# Redesigning a minibinder against an AfsR/SARP family regulator

The target is an AfsR/SARP family transcriptional regulator from Nonomuraea rubra, possibly a single domain of it.

Target sequence: MTVEGVEFRLLGAVGAWHAGRRLGPSTPQQRTILAMLLLEPGRPVPVARLETALWGSEPPESSRNAVQGHISRLRRLLAPFPEAALTTSARGYCLTAGRDRVDLHRFRELVRDAGGEPDPERAAGLLRAALALWQGPPLTDVAGRWLPDVVVPGLEEERLTALERRAALDLRQGRHQEIAAELAPLVGRTRCGNGSPGC

Starting binder: NREEERERILKKLLDAFDKLHDLYLQVERVKSRSSSSSSSSSSSSSDEEELEELEELLEEQVKKIIRLAYEYQRSQ

Co-folded model of the target and the binder:
């Protein structure tokens, strides 16, 4: 079921969505800035941090103006959606949006809920819902090296930990054949070895 | 080189999956003993301890497979 209003995705291609459609942003640098703002919604991100995310330790002379231009375009993109407020302060730029509108934070909430759930079948279900939010490698279409080098490894660790916990819960419920079937494609094995029609 | 390292990871992954299969077979043997047994509850208690140990080993093996698969996918 589609959430009314704008939704944000980081657990694959980066962007804003509404009613199942990707709204943008259209450039990799704008997607980097959007992702940076959404890692901790409501928390200001300094301009220097955005410059580092895009250009590393030696941003060009025009980097501040480039960031300002990207922010202006993100504001335009988000203007129809008052639930997502992009503000400027002395501390930098801040995107305020409900955490339930960002797939990464929905994932983290589901993982946390699973940790507090005493029923192992319900806990495994929460972890399945969390893992289903992932559409591929996270932050896959961004510019710059900071997000891939610094942020993505931690996100992938969160994914793997959730997967391990879900599999452990399924194993304790006797779902050994289901786990074996899930893992078999990872090793590249196929049960259809001879190429017969209908296999 | 990268291709040799990828092949090394893949070999470890296949070995880990073979071990997982062996552990499943051991679980099935314990369950078969329990269901066909006419023995007292003390035999059931011993089988329960063995099954718990096997399930812990299964969990460790599944975690190892997941981590190796991740390493393999990253090596591309």
């Amino acid at each position: 079921m589609t959430v009314e209003g704008v939704e944000f995705r980081l657990l694959g291609a980066v962007g804003a969505w509404h009613a199942g459609r990707r709204l943008g942003p259209s450039t990799p640098q704008q997607r980097t800035i959007l992702a940076m703002l959404l890692l901790e919604p409501g928390r200001p991100v300094p301009v220097a941090r955005l410059e580092t995310a895009l250009w590393g330790s030696e941003p060009p002379e025009s980097s501040r103006n480039a960031v300002q231009g990207h922010i202006s375009r993100l504001r335009r993109l988000l203007a129809p959606f008052p639930e997502a407020a992009l503000t400027t302060s002395a501390r930098g730029y801040c995107l305020t949006a409900g955490r339930d509108r960002v797939d990464l934070h929905r994932f983290r909430e589901l993982v946390r809920d699973a940790g507090g759930e005493p029923d192992p079948e319900r806990a495994a279900g929460l972890l399945r819902a969390a893992l289903a939010l992932w559409q591929g490698p996270p932050l896959t279409d961004v510019a710059g090296r900071w997000l891939p080098d610094v942020v993505v490894p931690g996100l992938e660790e969160e994914r793997l930990t959730a997967l391990e916990r879900r599999a452990a819960l399924d194993l304790r419920q006797g779902r050994h054949q289901e786990i074996a079937a899930e893992l078999a494609p990872l090793v590249g094995r196929t049960r259809c070895g001879n190429g017969s029609p209908g296999c | 080189n990268r291709e040799e390292e990828r092949e090394r990871i893949l070999k470890k992954l296949l070995d880990a999956f073979d071990k997982l299969h062996d552990l499943y077979l051991q679980v099935e043997r314990v369950k078969s003993r329990s269901s066909s047994s006419s023995s007292s509850s003390s035999s059931s208690s011993s089988d329960e301890e063995e099954l718990e140990e096997l399930e812990e080993l299964l969990e460790e093996q599944v975690k190892k497979i997941i981590r190796l698969a991740y390493e393999y996918q990253r090596s591309q």

The binder has 76 residues, so every residue named here with a number above 100 belongs to the target. Its two helices lie against a largely helical site. Nonpolar Leu160, Leu163, Leu171, Ile179, Leu183, Leu186 and Val187 supply much of the surface, alongside the polar Glu156, Glu157, Glu164, Arg172 and His176.

All structures and changes in binding described here are computed predictions, not measurements. Each mutant is compared with the parent sequence, the best design up to that point.

## I66K

Ile66, in the second helix, packs against Leu163 and Glu164. The mutant scores far below the parent sequence and yields no reliable model of the complex. Although lysine could in principle pair with Glu164, this position probably suits a nonpolar side chain better than a charge.

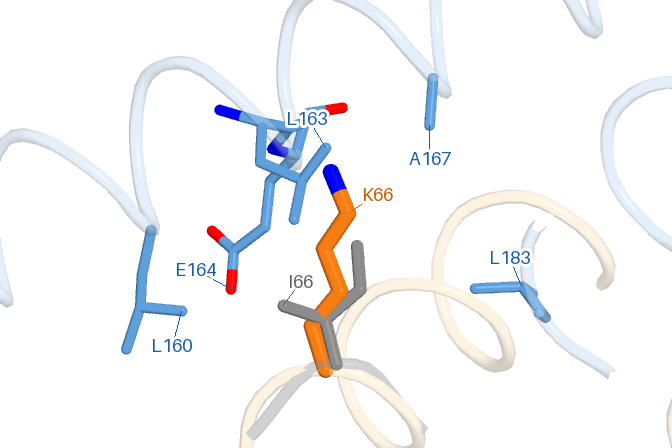
I66K laid onto the parent's pose near Leu163 and Glu164, with the old side chain gray, the new one orange and target residues blue. These views use one predicted model apiece and draw its polar contacts as dashes; the discussion ignores those that don't recur across predictions.

## L58P/K63L

In the same helix, Leu58 touches His176 and Lys63 rests against Glu164. This pair scores far below the parent, with no trustworthy binding arrangement. Proline lacks the backbone NH that a helix uses for hydrogen bonding, making it a suspect, but either replacement could be responsible.

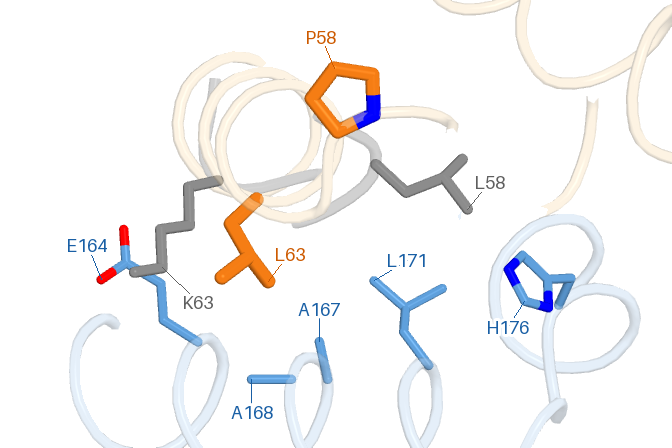
L58P and K63L, shown with Glu164, Ala168, Leu171 and His176.

## L14R/L58V

Leu14, in the first helix, contacts Val187, while Leu58 meets His176. The mutant scores about level with the parent. Arg14 only grazes Val187, and Val58 packs against Leu171 instead of His176. Both replacements seem tolerable, although opposing effects could cancel.

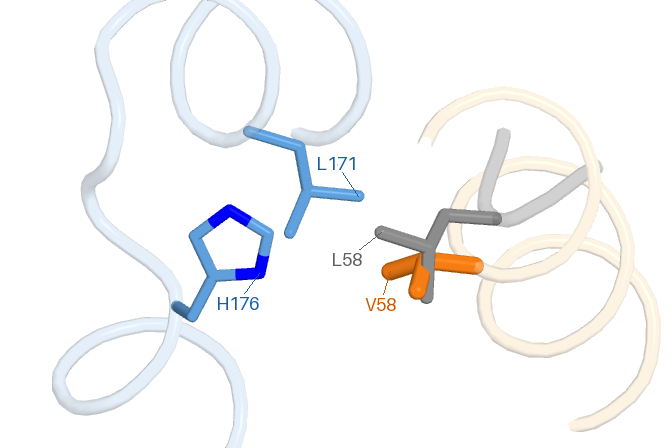
L58V beside Leu171 and His176.

## L58R

Here arginine alone replaces the leucine next to His176. The result scores below the parent. Arg58 still touches His176, but Arg67 loses its packing against Leu160. A long, charged side chain is probably a poor match so close to the nonpolar Leu171.

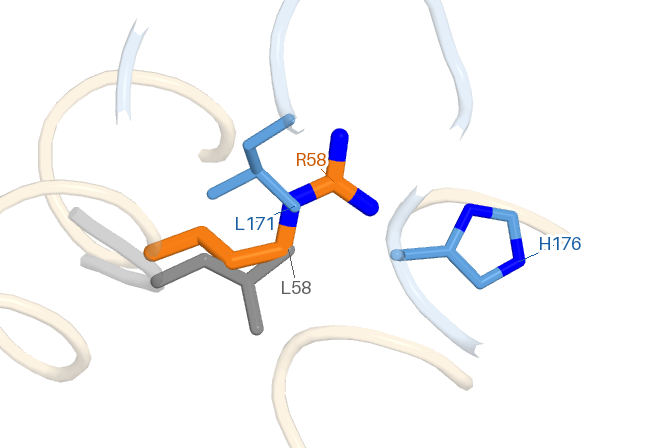
L58R with Leu171 and His176.

## L20Y

Leu20, in the first helix, makes only glancing contact with Leu183. The tyrosine mutant scores above the parent sequence and becomes the new parent. Tyr20 packs against Leu171, Ile179 and Ala180 and hydrogen-bonds to the backbone of His176. Its ring likely fills nonpolar space that leucine leaves vacant.

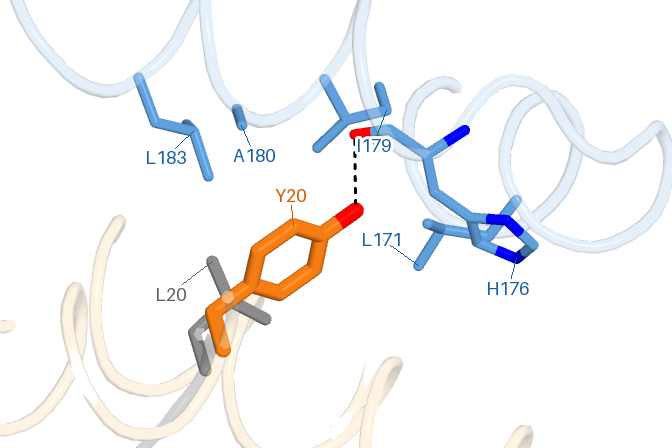
L20Y among Leu171, His176, Ile179, Ala180 and Leu183.

## E59I

Glu59, in the second helix, lies against Ala168 and Leu171 and forms a salt bridge with Arg172. With isoleucine there, the design scores above the parent, and the replacement is kept.

Ile59 packs against all of these residues, while Glu56 takes over the salt bridge and Leu14 regains contact with Val187. The likely advantage is that a hydrocarbon side chain now covers a nonpolar patch while Arg172 still has an acidic partner.

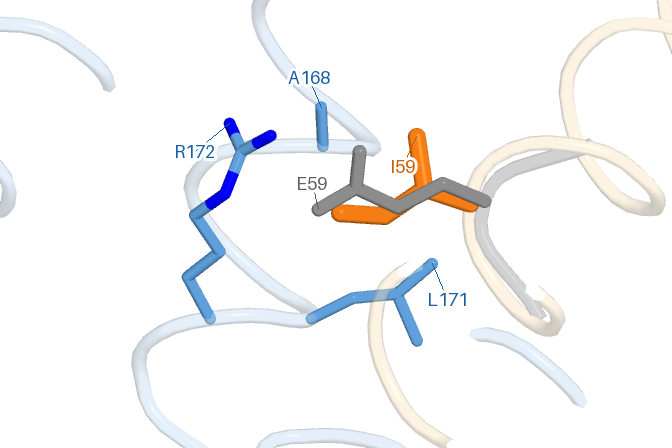
E59I against Ala168, Leu171 and Arg172.

## K63Y

Tyrosine replaces the lysine that rests on Glu164. The score is essentially unchanged, so the parent stays. Tyr63 touches Glu164 and also Ala168, but the Leu14–Val187 and Val62–Ile179 contacts disappear, perhaps offsetting any gain. A positive charge appears dispensable here.

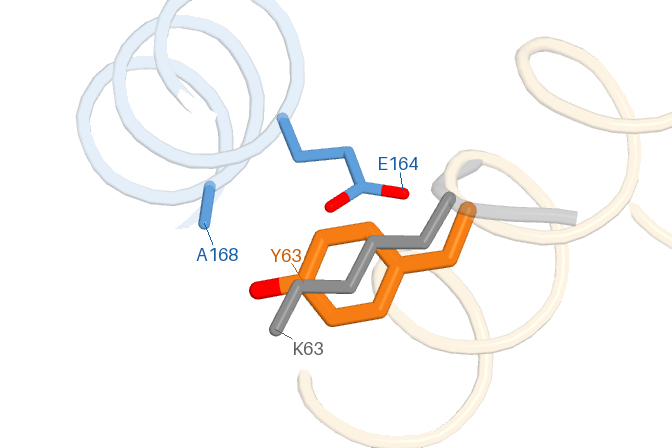
K63Y next to Glu164 and Ala168.

## K63L

The same lysine, packed against Glu164, now becomes leucine. This mutant scores far below the parent. Leu63 still meets Glu164, but the first helix rearranges its contacts: Leu14 leaves Val187, Phe17 leaves Ala184, and Tyr20 exchanges Leu171 for Leu183.

Lost charge is an insufficient explanation, since tyrosine is tolerated. A polar tip beside Glu164 may be what matters. The result also suggests that proline need not account for the whole L58P/K63L decline.

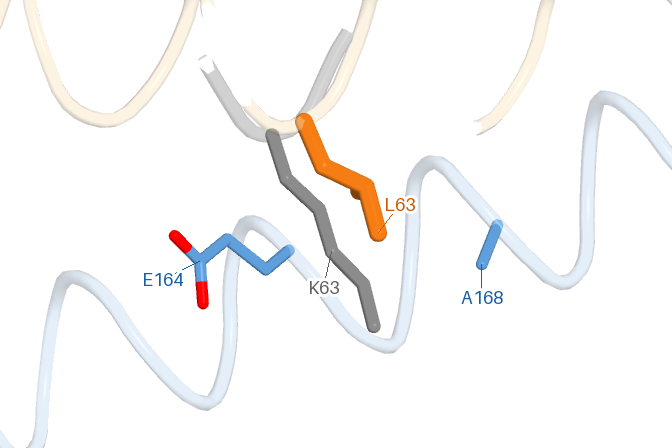
K63L with Glu164 and Ala168.

## Y20F

Tyr20 contacts Leu171, Ile179 and Ala180 and hydrogen-bonds to the His176 backbone; phenylalanine removes its hydroxyl. The two versions score about the same, and tyrosine is retained.

Phe20 packs against Ile179, Ala180 and Leu183 without the hydrogen bond. Elsewhere, Leu14 leaves Val187, while Leu13 reaches Thr190, Val27 reaches His176 and Leu58 reaches Leu171. The aromatic ring, more than the hydroxyl, therefore seems to explain the benefit of L20Y.

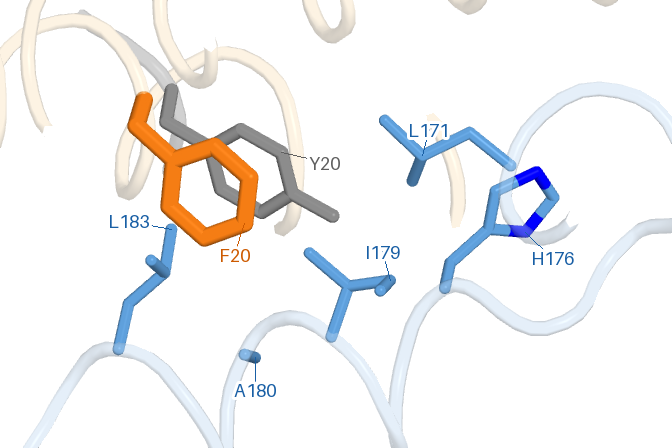
Y20F surrounded by Leu171, His176, Ile179, Ala180 and Leu183.

## L14Y/Y70N

Leu14 touches Val187, and Tyr70, late in the second helix, lies across Glu156 and Leu160. The mutant scores on a par with the parent and is not adopted. Tyr14 keeps the Val187 contact, and the shorter Asn70 reaches only Leu160. Both positions may be permissive, though their effects are not separated.

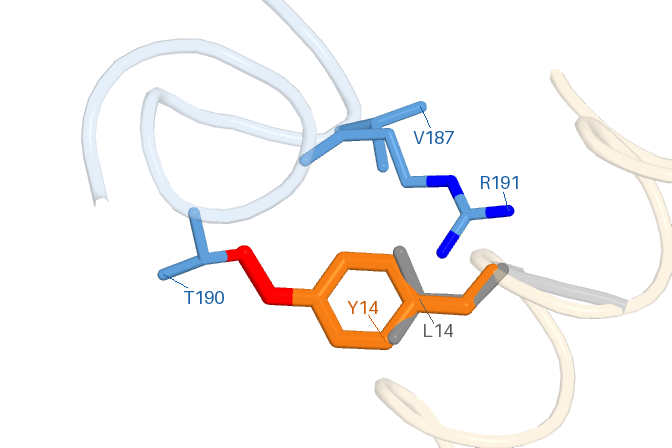
L14Y near Val187, Thr190 and Arg191.

## Y24G/E55T

Tyr24, in the first helix, packs against His176 and Gln177 and hydrogen-bonds to the latter. Glu55, in the second, touches and hydrogen-bonds to His176. The mutant scores above the parent, and both replacements are carried forward.

Gly24 hardly contacts His176, while Thr55 settles against Leu171 and Arg172. Tyr20 and Val27 now pack against His176, and Glu28 hydrogen-bonds to it, although Val62 loses Ile179. Smaller side chains may let the histidine nestle against the first helix, but neither replacement can be credited individually.

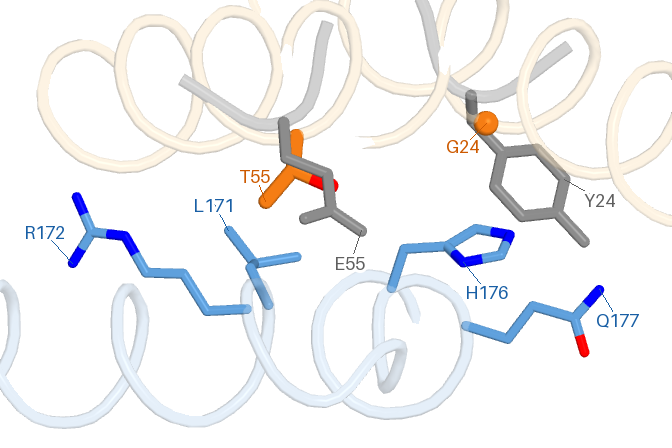
Y24G and E55T with Leu171, Arg172, His176 and Gln177.

## E28D/Y72R

Glu28 touches and hydrogen-bonds to His176, whereas Tyr72 has no persistent target contact. This combination scores roughly even with the parent, which is retained. Asp28 hydrogen-bonds to His176 and Gln177, and Arg72 to the Leu186 backbone. The added bonds bring no net predicted gain, possibly because they merely substitute for bonds to water.

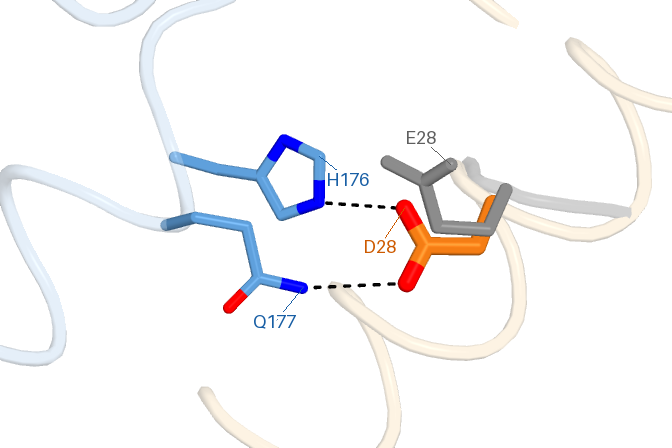
E28D beside His176 and Gln177.

## L58F

Leu58 now packs against both Leu171 and His176. The phenylalanine mutant scores far below the parent. Phe58 keeps these partners, but Tyr20 loses its packing against them and Phe17 leaves Ala184. New contacts, from Val62 to Ile179 and Leu183 and from Tyr20 to the Ala180 backbone, do not compensate. The bulky ring probably crowds Tyr20 out of position.

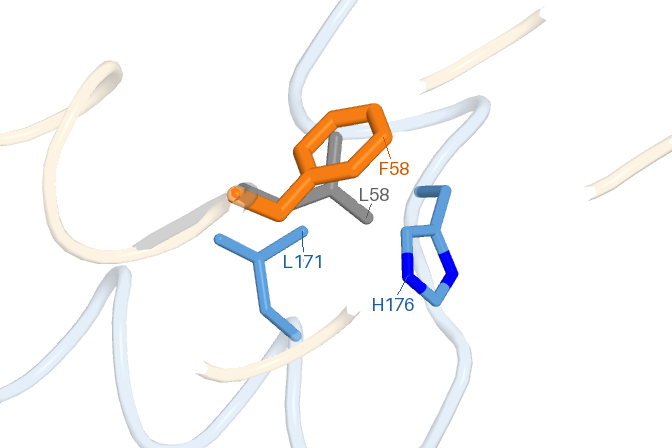
L58F against Leu171 and His176.

## K11R

Lys11, in the first helix, makes no lasting contact with the target. The score hardly moves, and lysine stays. Arg11 likewise finds no steady partner, so a neutral result is unsurprising for this charge-preserving replacement.

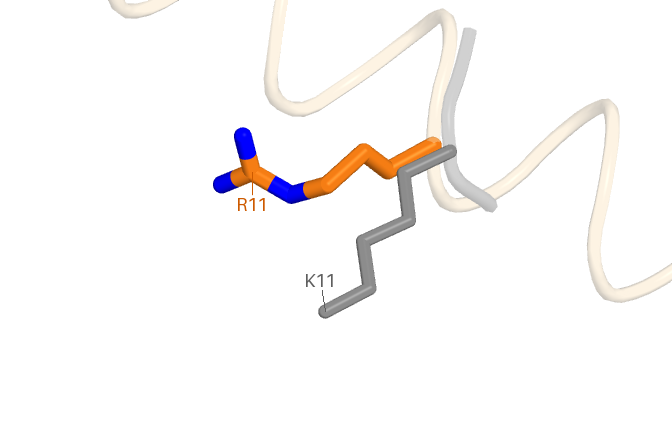
K11R, with no target residue near enough to draw.

## I59V/I66R

Ile59 contacts Ala168, Leu171 and Arg172, and Ile66 contacts Leu163 and Glu164. The mutant scores below the parent. Val59 no longer reaches Arg172, and Leu58 loses His176, though Leu10 and Leu13 gain contacts around Thr190.

Arg66 lies against Leu163, Leu183 and Leu186 and forms a salt bridge with Glu182, but also approaches the like-charged Arg166. As with I66K, a charge among leucines may be costly, although the shorter Val59 could contribute.

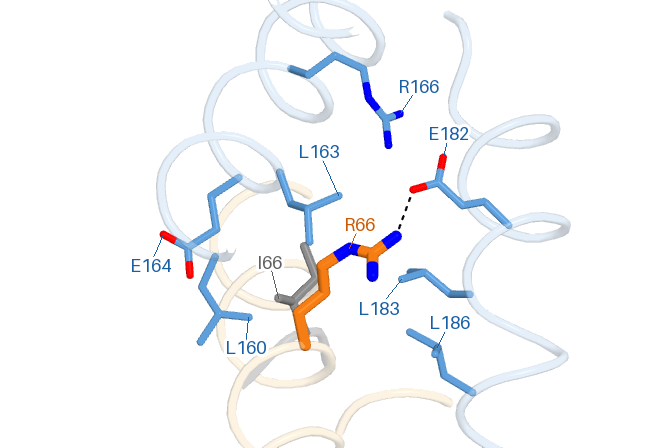
I66R among Leu163, Arg166, Glu182, Leu183 and Leu186.

## The resulting design

The best design is L20Y/Y24G/E55T/E59I. It scores far above the starting binder, and its interface is predicted with confidence.

Final sequence: NREEERERILKKLLDAFDKYHDLGLQVERVKSRSSSSSSSSSSSSSDEEELEELTELLIEQVKKIIRLAYEYQRSQ

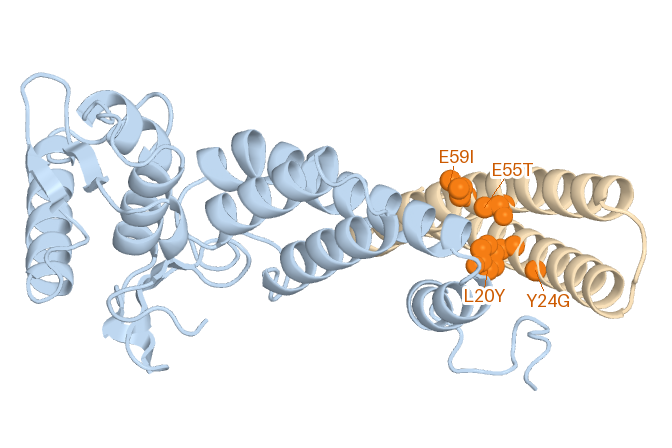
The final complex, with the target pale blue, the binder pale orange and side chains that differ from the start as orange spheres.

## What this target wants from a binder

The predictions favor nonpolar coverage of the surface around Leu171: an aromatic ring at binder position 20, isoleucine rather than glutamate at 59, and a modest aliphatic residue such as leucine at 58. Isoleucine is preferred at 66, against Leu163. Leu13, Phe17, Val62, Ile65 and Ala69 supply further modelled packing, but their individual importance is untested.

Around this core, the models pair Glu56 with Arg172, Arg67 with Glu157 and Glu164, and Glu28 with His176. They favor glycine at 24 together with threonine at 55, and accept lysine or tyrosine at 63. Positions 11, 14, 70 and 72 appear more forgiving.

The predictions argue against a positive charge at 58 or 66, phenylalanine and probably proline at 58, and leucine at 63. An extra hydrogen bond or salt bridge is no guarantee of tighter predicted binding, especially if the replacement disturbs its neighbors' packing.